Designing a minibinder against GpW

The target is the GpW protein from Alphaproteobacteria.

Target sequence: MAIPATELETLRDELVRSRAQGLRVVMYEGHRTEYATDAEMAAAIADLDRRIAAAGSARPRTIAFTSSKGL

Starting binder: SEIINIVKNNLKLGERVLKIPVNSPEAKRKKKNLSKAAKDLESIAKKLEKAGGDEKLKKKLIKEIQKAMQNFLSKLAAAILAILAAEDAAAAHQ

The predicted pose of the binder on its target:
């Protein structure tokens, strides 16, 4: 509630960049190590995406809300 | 260098997350864990900046950065999730 949708969008975009940069660090100079944190980063990004969609950043589907299910 | 720039950009994101106000004890604890991980990562990056041409030291510090970066990213994700969960709890009780 206290975090505006624009801040959520900014945080999400920065986290996507951070996840990609984490992979580059793990793979630096061909040294392969396990990237154990990728799933945790993906979960945080997915949570942000759900909240951004709930805040109305995605197009509302109110008129098609129930039409494709239960028929 | 590329790895140092990546670390610095991620530390800036960590600072942004640490500035998000929270009242939840769980979110506060996750932010404290993030702050510690950020300080550890920053310390190693500063050592790498000062390593000069000492290639043996640089290889050691790069391995340390790889470990500290993973720990930092884990704590960053945990802090963000806890902050967002605290927002849900606050909304439910408002």
């Amino acid at each position: 509630m206290a975090i505006p949708a624009t801040e959520l969008e900014t945080l999400r975009d920065e986290l996507v960049r951070s996840r990609a940069q984490g992979l580059r660090v793990v793979m630096y100079e061909g040294h392969r190590t396990e990237y154990a944190t990728d799933a945790e980063m993906a979960a945080a990004i997915a949570d942000l995406d759900r909240r951004i969609a709930a805040a109305g950043s995605a197009r509302p589907r109110t008129i098609a809300f129930t039409s494709s299910k239960g028929l | 260098s590329e790895i140092i720039n990546i670390v610095k950009n991620n530390l800036k994101l960590g600072e942004r997350v640490l500035k998000i106000p929270v009242n939840s004890p769980e979110a506060k604890r996750k932010k404290k864990n993030l702050s510690k991980a950020a300080k550890d990562l920053e310390s190693i990056a500063k050592k790498l900046e000062k390593a000069g041409g000492d290639e043996k030291l640089k290889k050691k510090l790069i391995k340390e950065i790889q470990k500290a970066m993973q720990n930092f990213l884990s704590k960053l994700a945990a802090a963000i999730l806890a902050i967002l969960a605290a927002e849900d709890a606050a909304a439910a009780h408002q």

All structures, and every gain or loss in binding, come from calculation and have not been checked by experiment.

1. What does Q66L+I80F do, when binder Q66 hydrogen-bonds to the backbone of target V25 and V26, and binder I80 rests on target L11, L15 and L48? It comes out behind the starting design in the prediction. F80 keeps the same partners, but L66 offers only packing, so the missing hydrogen bonds are a likely cost.

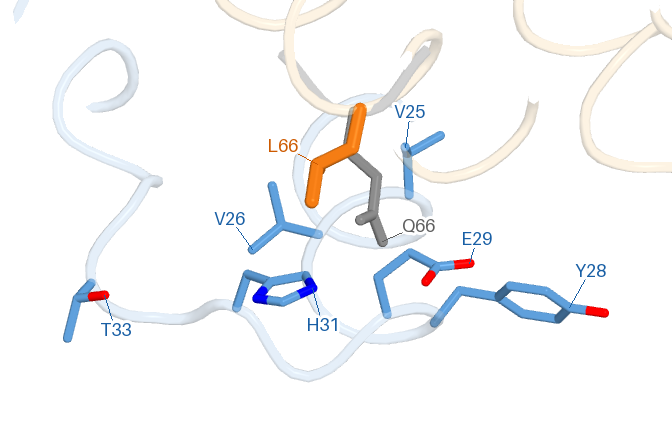
Q66L near target V25, V26 and H31, with the old side chain gray, the new orange and target residues blue. Dashes in these pictures mark polar contacts in a single prediction; the text counts only contacts that most of the models share.

2. Binder L18 has no steady target contact, and M69 lies against target V25. How does L18K+M69L fare? Predicted binding is about the same, and the starting design remains the incumbent. K18 also makes no lasting contact, while leucine appears to cover V25 much as methionine does.

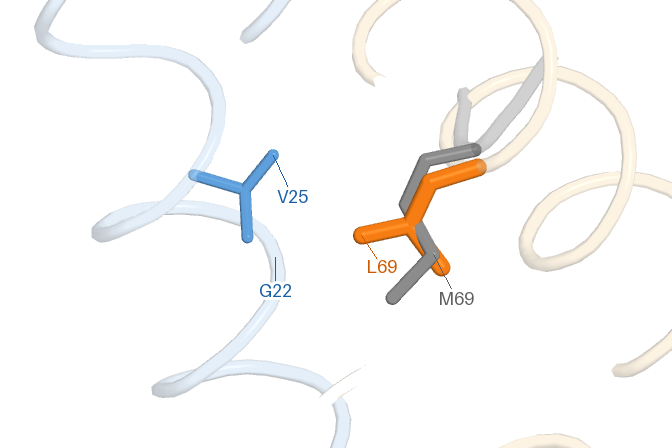
M69L beside target G22 and V25.

3. What follows from Q70V+L84F? Binder Q70 hydrogen-bonds to the backbone of target E34 and A36, and L84 meets target D47, L48 and R51. The pair is computed to be unfavorable. F84 reaches further hydrophobic residues, target I3, L8 and L11, but V70 only grazes the target and cannot make glutamine's bonds, which probably matters more.

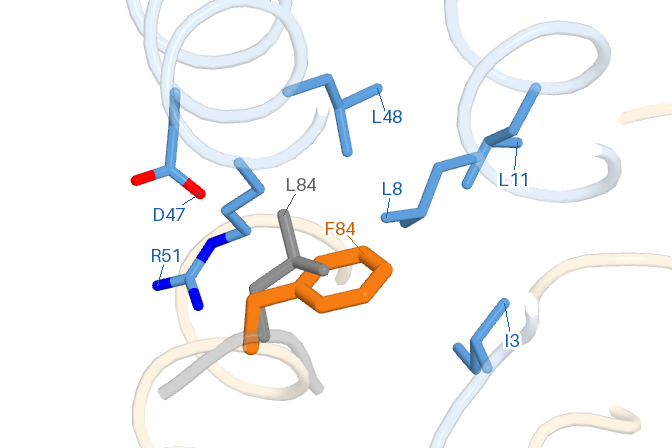
L84F among target I3, L8, L11, L48 and R51.

4. Binder M69 covers target V25, L76 covers target L15, and A85 brushes target R51. Where does M69K+L76I+A85S lead? The calculation disfavors it. All three new side chains make only glancing contact, so lost hydrophobic cover over V25 and L15 may be responsible.

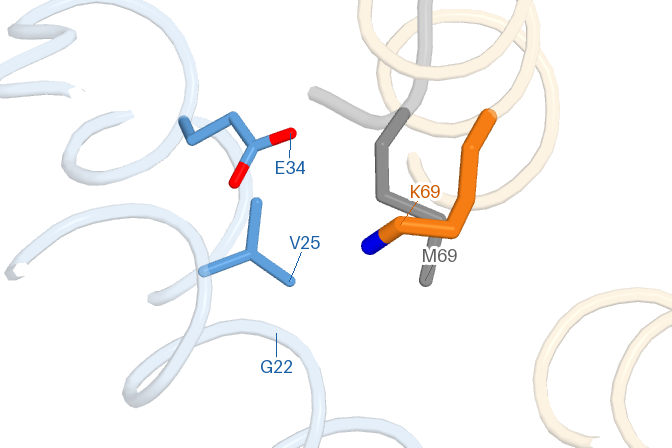
M69K near target G22, V25 and E34.

5. What about I20L+L73Q, where binder I20 skims target I3 and L11, and L73 sits on target M41? This is predicted to strengthen binding and becomes the incumbent. L20 settles against target I3. Q73 retains the M41 contact and hydrogen-bonds to target S18, Y35 and T37. Its amide plausibly satisfies polar groups that leucine cannot, though both replacements may contribute.

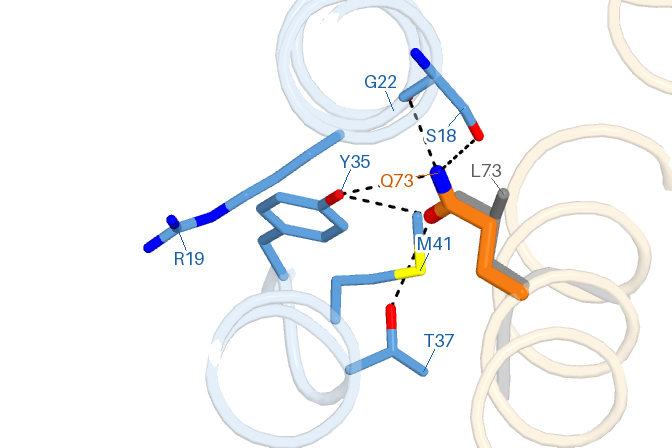
L73Q among target S18, Y35, T37 and M41.

6. Binder L81 touches target A44 and D47, while D88 forms a salt bridge with target R51. Does L81Q+D88F shift the balance? The prediction is essentially unchanged, and the incumbent stays. Q81 still meets A44, F88 leans on R51, and binder E87 takes up a salt bridge to R51, perhaps compensating.

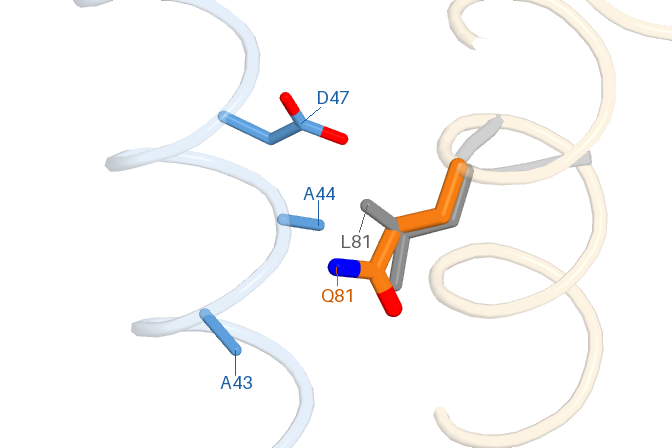
L81Q beside target A43, A44 and D47.

7. How does the binder respond to I6T+L13N+E87V? Its I6 contacts target Q21 and V25, L13 contacts target E14 and L15, and E87 contacts target A2 and I3, bonding to the latter's backbone. The variant falls behind in the prediction. T6 keeps its partners, and N13 bonds to target E14 and S18 but leaves L15. The backbone bond at 87 disappears, as do binder Q73's bonds to the side chains of target S18 and T37. These losses may outweigh the gains.

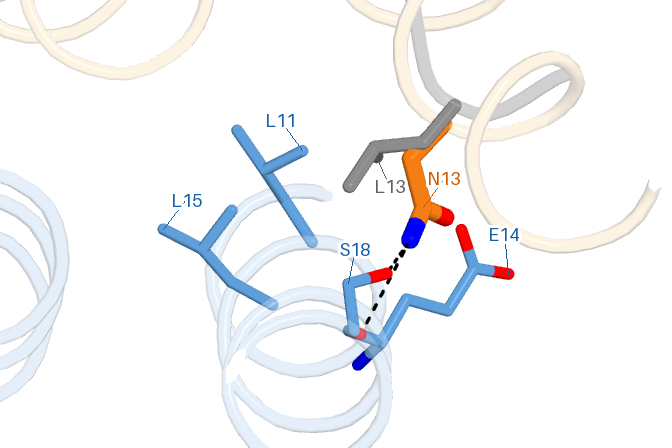
L13N near target E14, L15 and S18.

8. Binder I62 rests on target Y28, and Q73 bridges target S18, Y35 and T37. What is the effect of I62N+Q73W? It is predicted to weaken binding. N62 loses steady contact. W73 packs broadly and still bonds to S18, but no longer to Y35 or T37, suggesting that bulk does not make up for the lost bonds and Y28 contact.

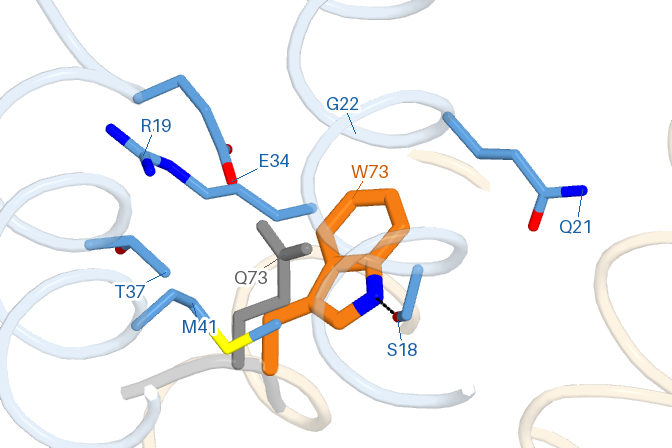
Q73W among target S18, Q21, G22, T37 and M41.

9. What happens with Q70M+I80W, given binder Q70's bonds to the backbone of target E34 and A36, and I80's seat on target L11, L15 and L48? The calculation strongly disfavors it. M70 preserves the packing without the hydrogen bonds. W80 finds new partners but leaves L15, and binder A77, L81 and L84 each lose a contact, as though the large ring crowds the helix away.

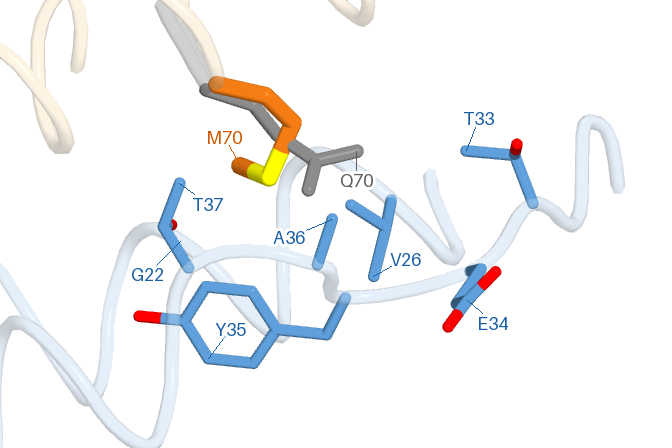
Q70M beside target V26, E34, Y35, A36 and T37.

10. Binder Q66 bonds to the backbone of target V25, V26 and H31, L76 touches target L15, and E87 holds target A2 and I3. How does Q66A+L76P+E87D compare? It lands far behind in the prediction. A66 makes none of those bonds, P76 has no steady contact, and the shorter D87 hardly reaches the target. Proline may also distort the binder's third helix.

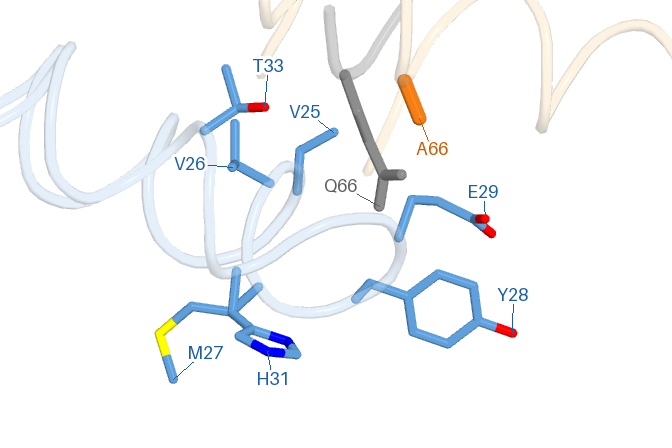
Q66A near target V25, V26, E29 and H31.

11. What comes of N10H+L13F, where binder N10 bonds to target S18 and Q21, and L13 lies on target E14 and L15? The combination is computed to be unfavorable. H10 bonds to S18 and packs against Q21, while F13 adds target L11 and S18. Binder A77 and I80 lose their contacts with target M41 and L48, so the larger residues may disturb the fit elsewhere.

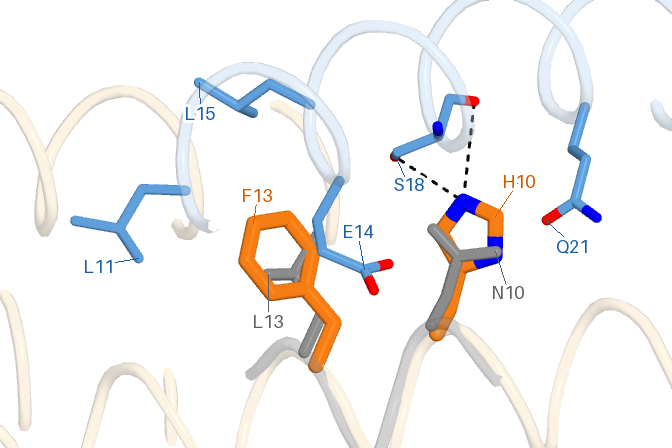
N10H+L13F near target L11, E14, L15, S18 and Q21.

12. Binder A77 sits against target E40 and M41, and L81 against target A44 and D47. Which way does A77V+L81D go? It comes out ahead in the prediction and is the new incumbent. V77 contacts M41 and A44, perhaps filling the space better than alanine. Yet D81 puts a negative charge near D47, and some packing elsewhere is lost, so the contacts do not fully explain the gain.

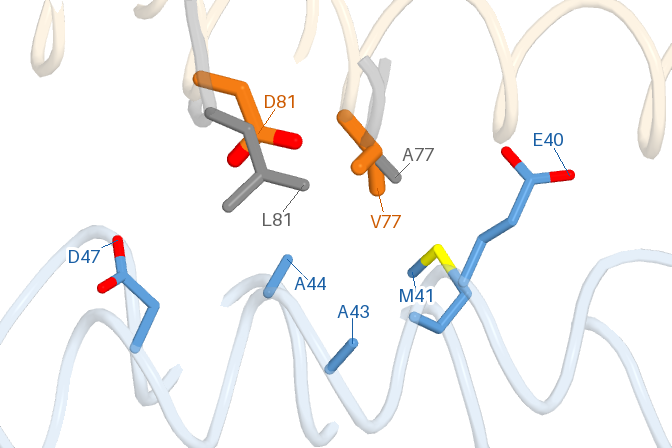
A77V+L81D beside target E40, M41, A44 and D47.

13. What does L84E+E87K bring, with binder L84 on target R51 and E87 bonded to the backbone of target I3? It is computed to be highly unfavorable. The model cannot place this binder with confidence, so its contacts are unknown. Losing a hydrophobic side chain and reversing a nearby charge could both play a part.

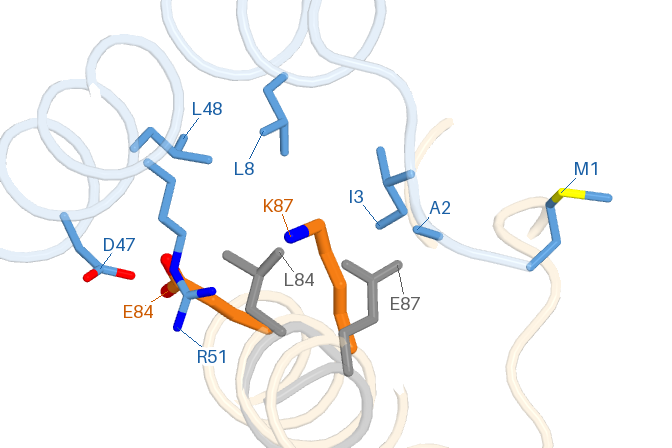
L84E+E87K, laid onto the earlier design's pose, near target A2, I3, L48 and R51.

14. Binder I65 only brushes target V25, while Q73 bonds to target S18, Y35 and T37. How does I65V+Q73L turn out? Weaker binding is predicted. V65 has no steady contact, and L73 packs against target T37 and M41 without hydrogen bonds. Together with trials 5 and 8, this points to glutamine's polar network, although position 73 never changes alone.

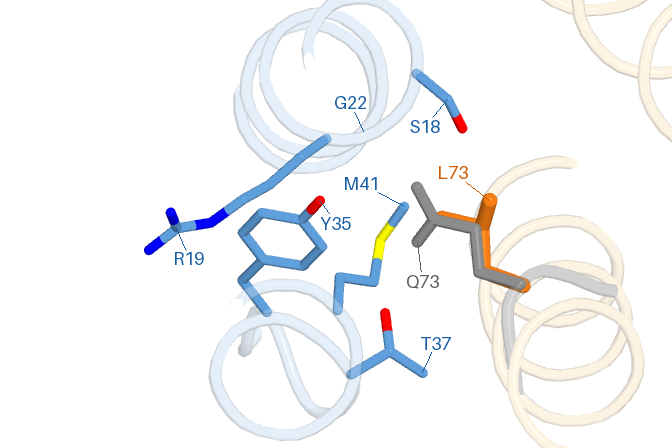
Q73L among target S18, Y35, T37 and M41.

15. Where does Q70R+S74Y leave the design? Binder Q70 bonds to the backbone of target E34, A36 and T37, and S74 bonds to target E40. The calculation disfavors it by a wide margin. R70 just grazes T37 and Y74 packs against it, with none of the old bonds kept. Arginine is polar too, so this site seems to need glutamine's particular reach and geometry.

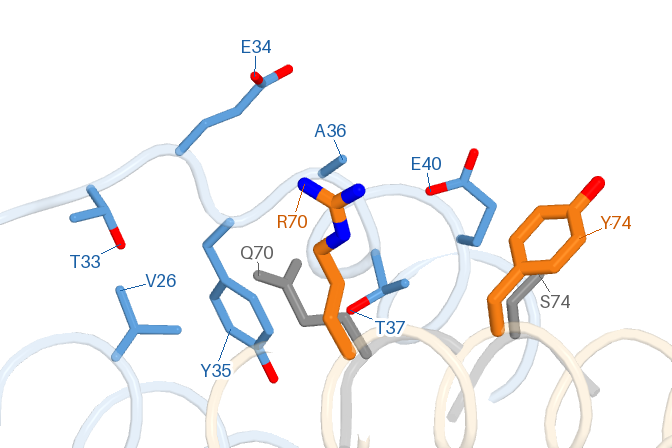
Q70R+S74Y near target E34, A36, T37 and E40.

16. Binder N10 bonds to target S18 and Q21, G14 has no steady contact, and M69 covers target V25. What results from N10H+G14A+M69L? The calculation favors it, making it the incumbent. H10 bonds to S18 and packs on S18 and Q21, while L69 still covers V25. A14 makes no lasting contact but may steady the first helix, since alanine suits helices better than glycine. N10H and M69L appear in trials 11 and 2 without a gain, so their companions or the background evidently matter.

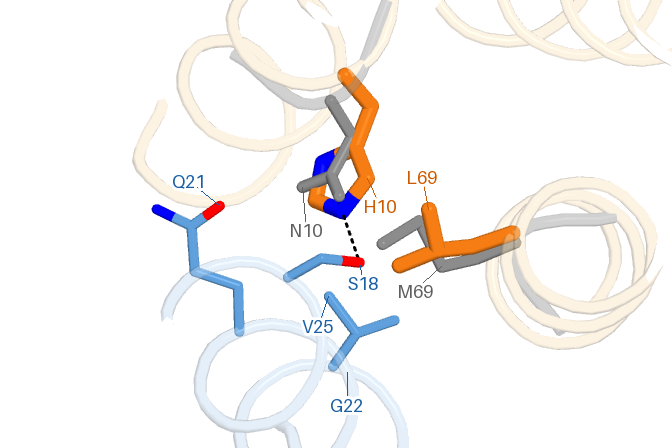
N10H+M69L beside target S18, Q21, G22 and V25.

17. What does L20F+L84I+E87R do, when binder L20 touches target E7, L84 touches target R51, and E87 bonds to the backbone of target A2 and I3? It is predicted to weaken binding greatly. The binder shifts position, F20 and I84 now meet target L8, and R87 has no steady partner. Losing glutamate's hold on the target's N-terminus may help explain the move.

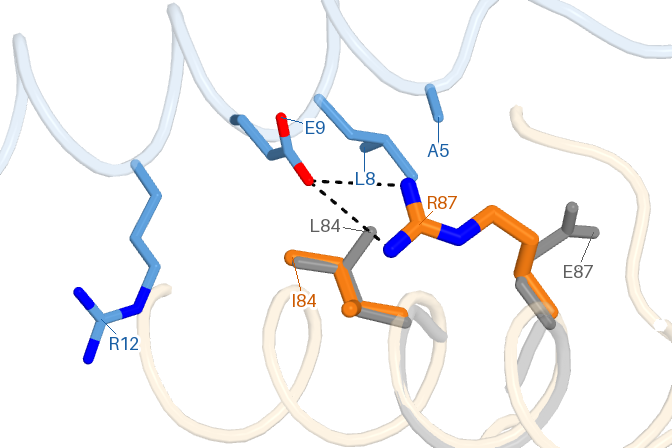
L84I+E87R near target A5, L8, E9 and R12, with the old binder laid onto the new pose.

The best design is that of trial 16, which carries N10H+G14A+I20L+M69L+L73Q+A77V+L81D and comes out far ahead of the start in the prediction, with a confidently modelled interface.

Final binder: SEIINIVKNHLKLAERVLKLPVNSPEAKRKKKNLSKAAKDLESIAKKLEKAGGDEKLKKKLIKEIQKALQNFQSKLVAAIDAILAAEDAAAAHQ

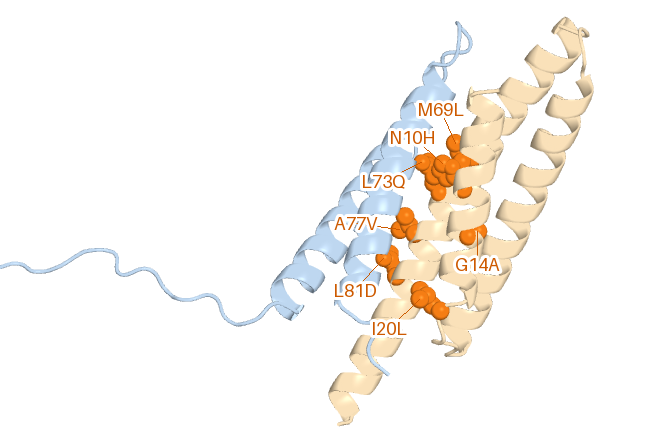
The final complex, with the target pale blue, the binder pale orange and side chains that differ from the start as orange spheres.

What does this target want from a binder? The predictions favor three glutamines along the third helix: Q66 for the target backbone at V25 and H31, Q70 for the backbone at E34, A36 and T37, and Q73 for target S18, Y35 and T37. They also favor retaining binder E87 against the backbone of target A2 and I3. Every variant that replaces one of these four falls behind, though always with other replacements present.

Around them, the favored design uses moderately sized hydrophobic side chains: binder I3, I6 and L69 on target V25, I62 on target Y28, L76 and I80 on target L15, V77 by target A44, and L84 on target R51. Binder H10 and S74 supply hydrogen bonds to target S18 and E40, while positions 81 and 88 appear more tolerant. The calculations argue against trading the glutamines' bonds for packing alone, and suggest avoiding aromatic bulk at 80, proline at 76 and positive charge at 87.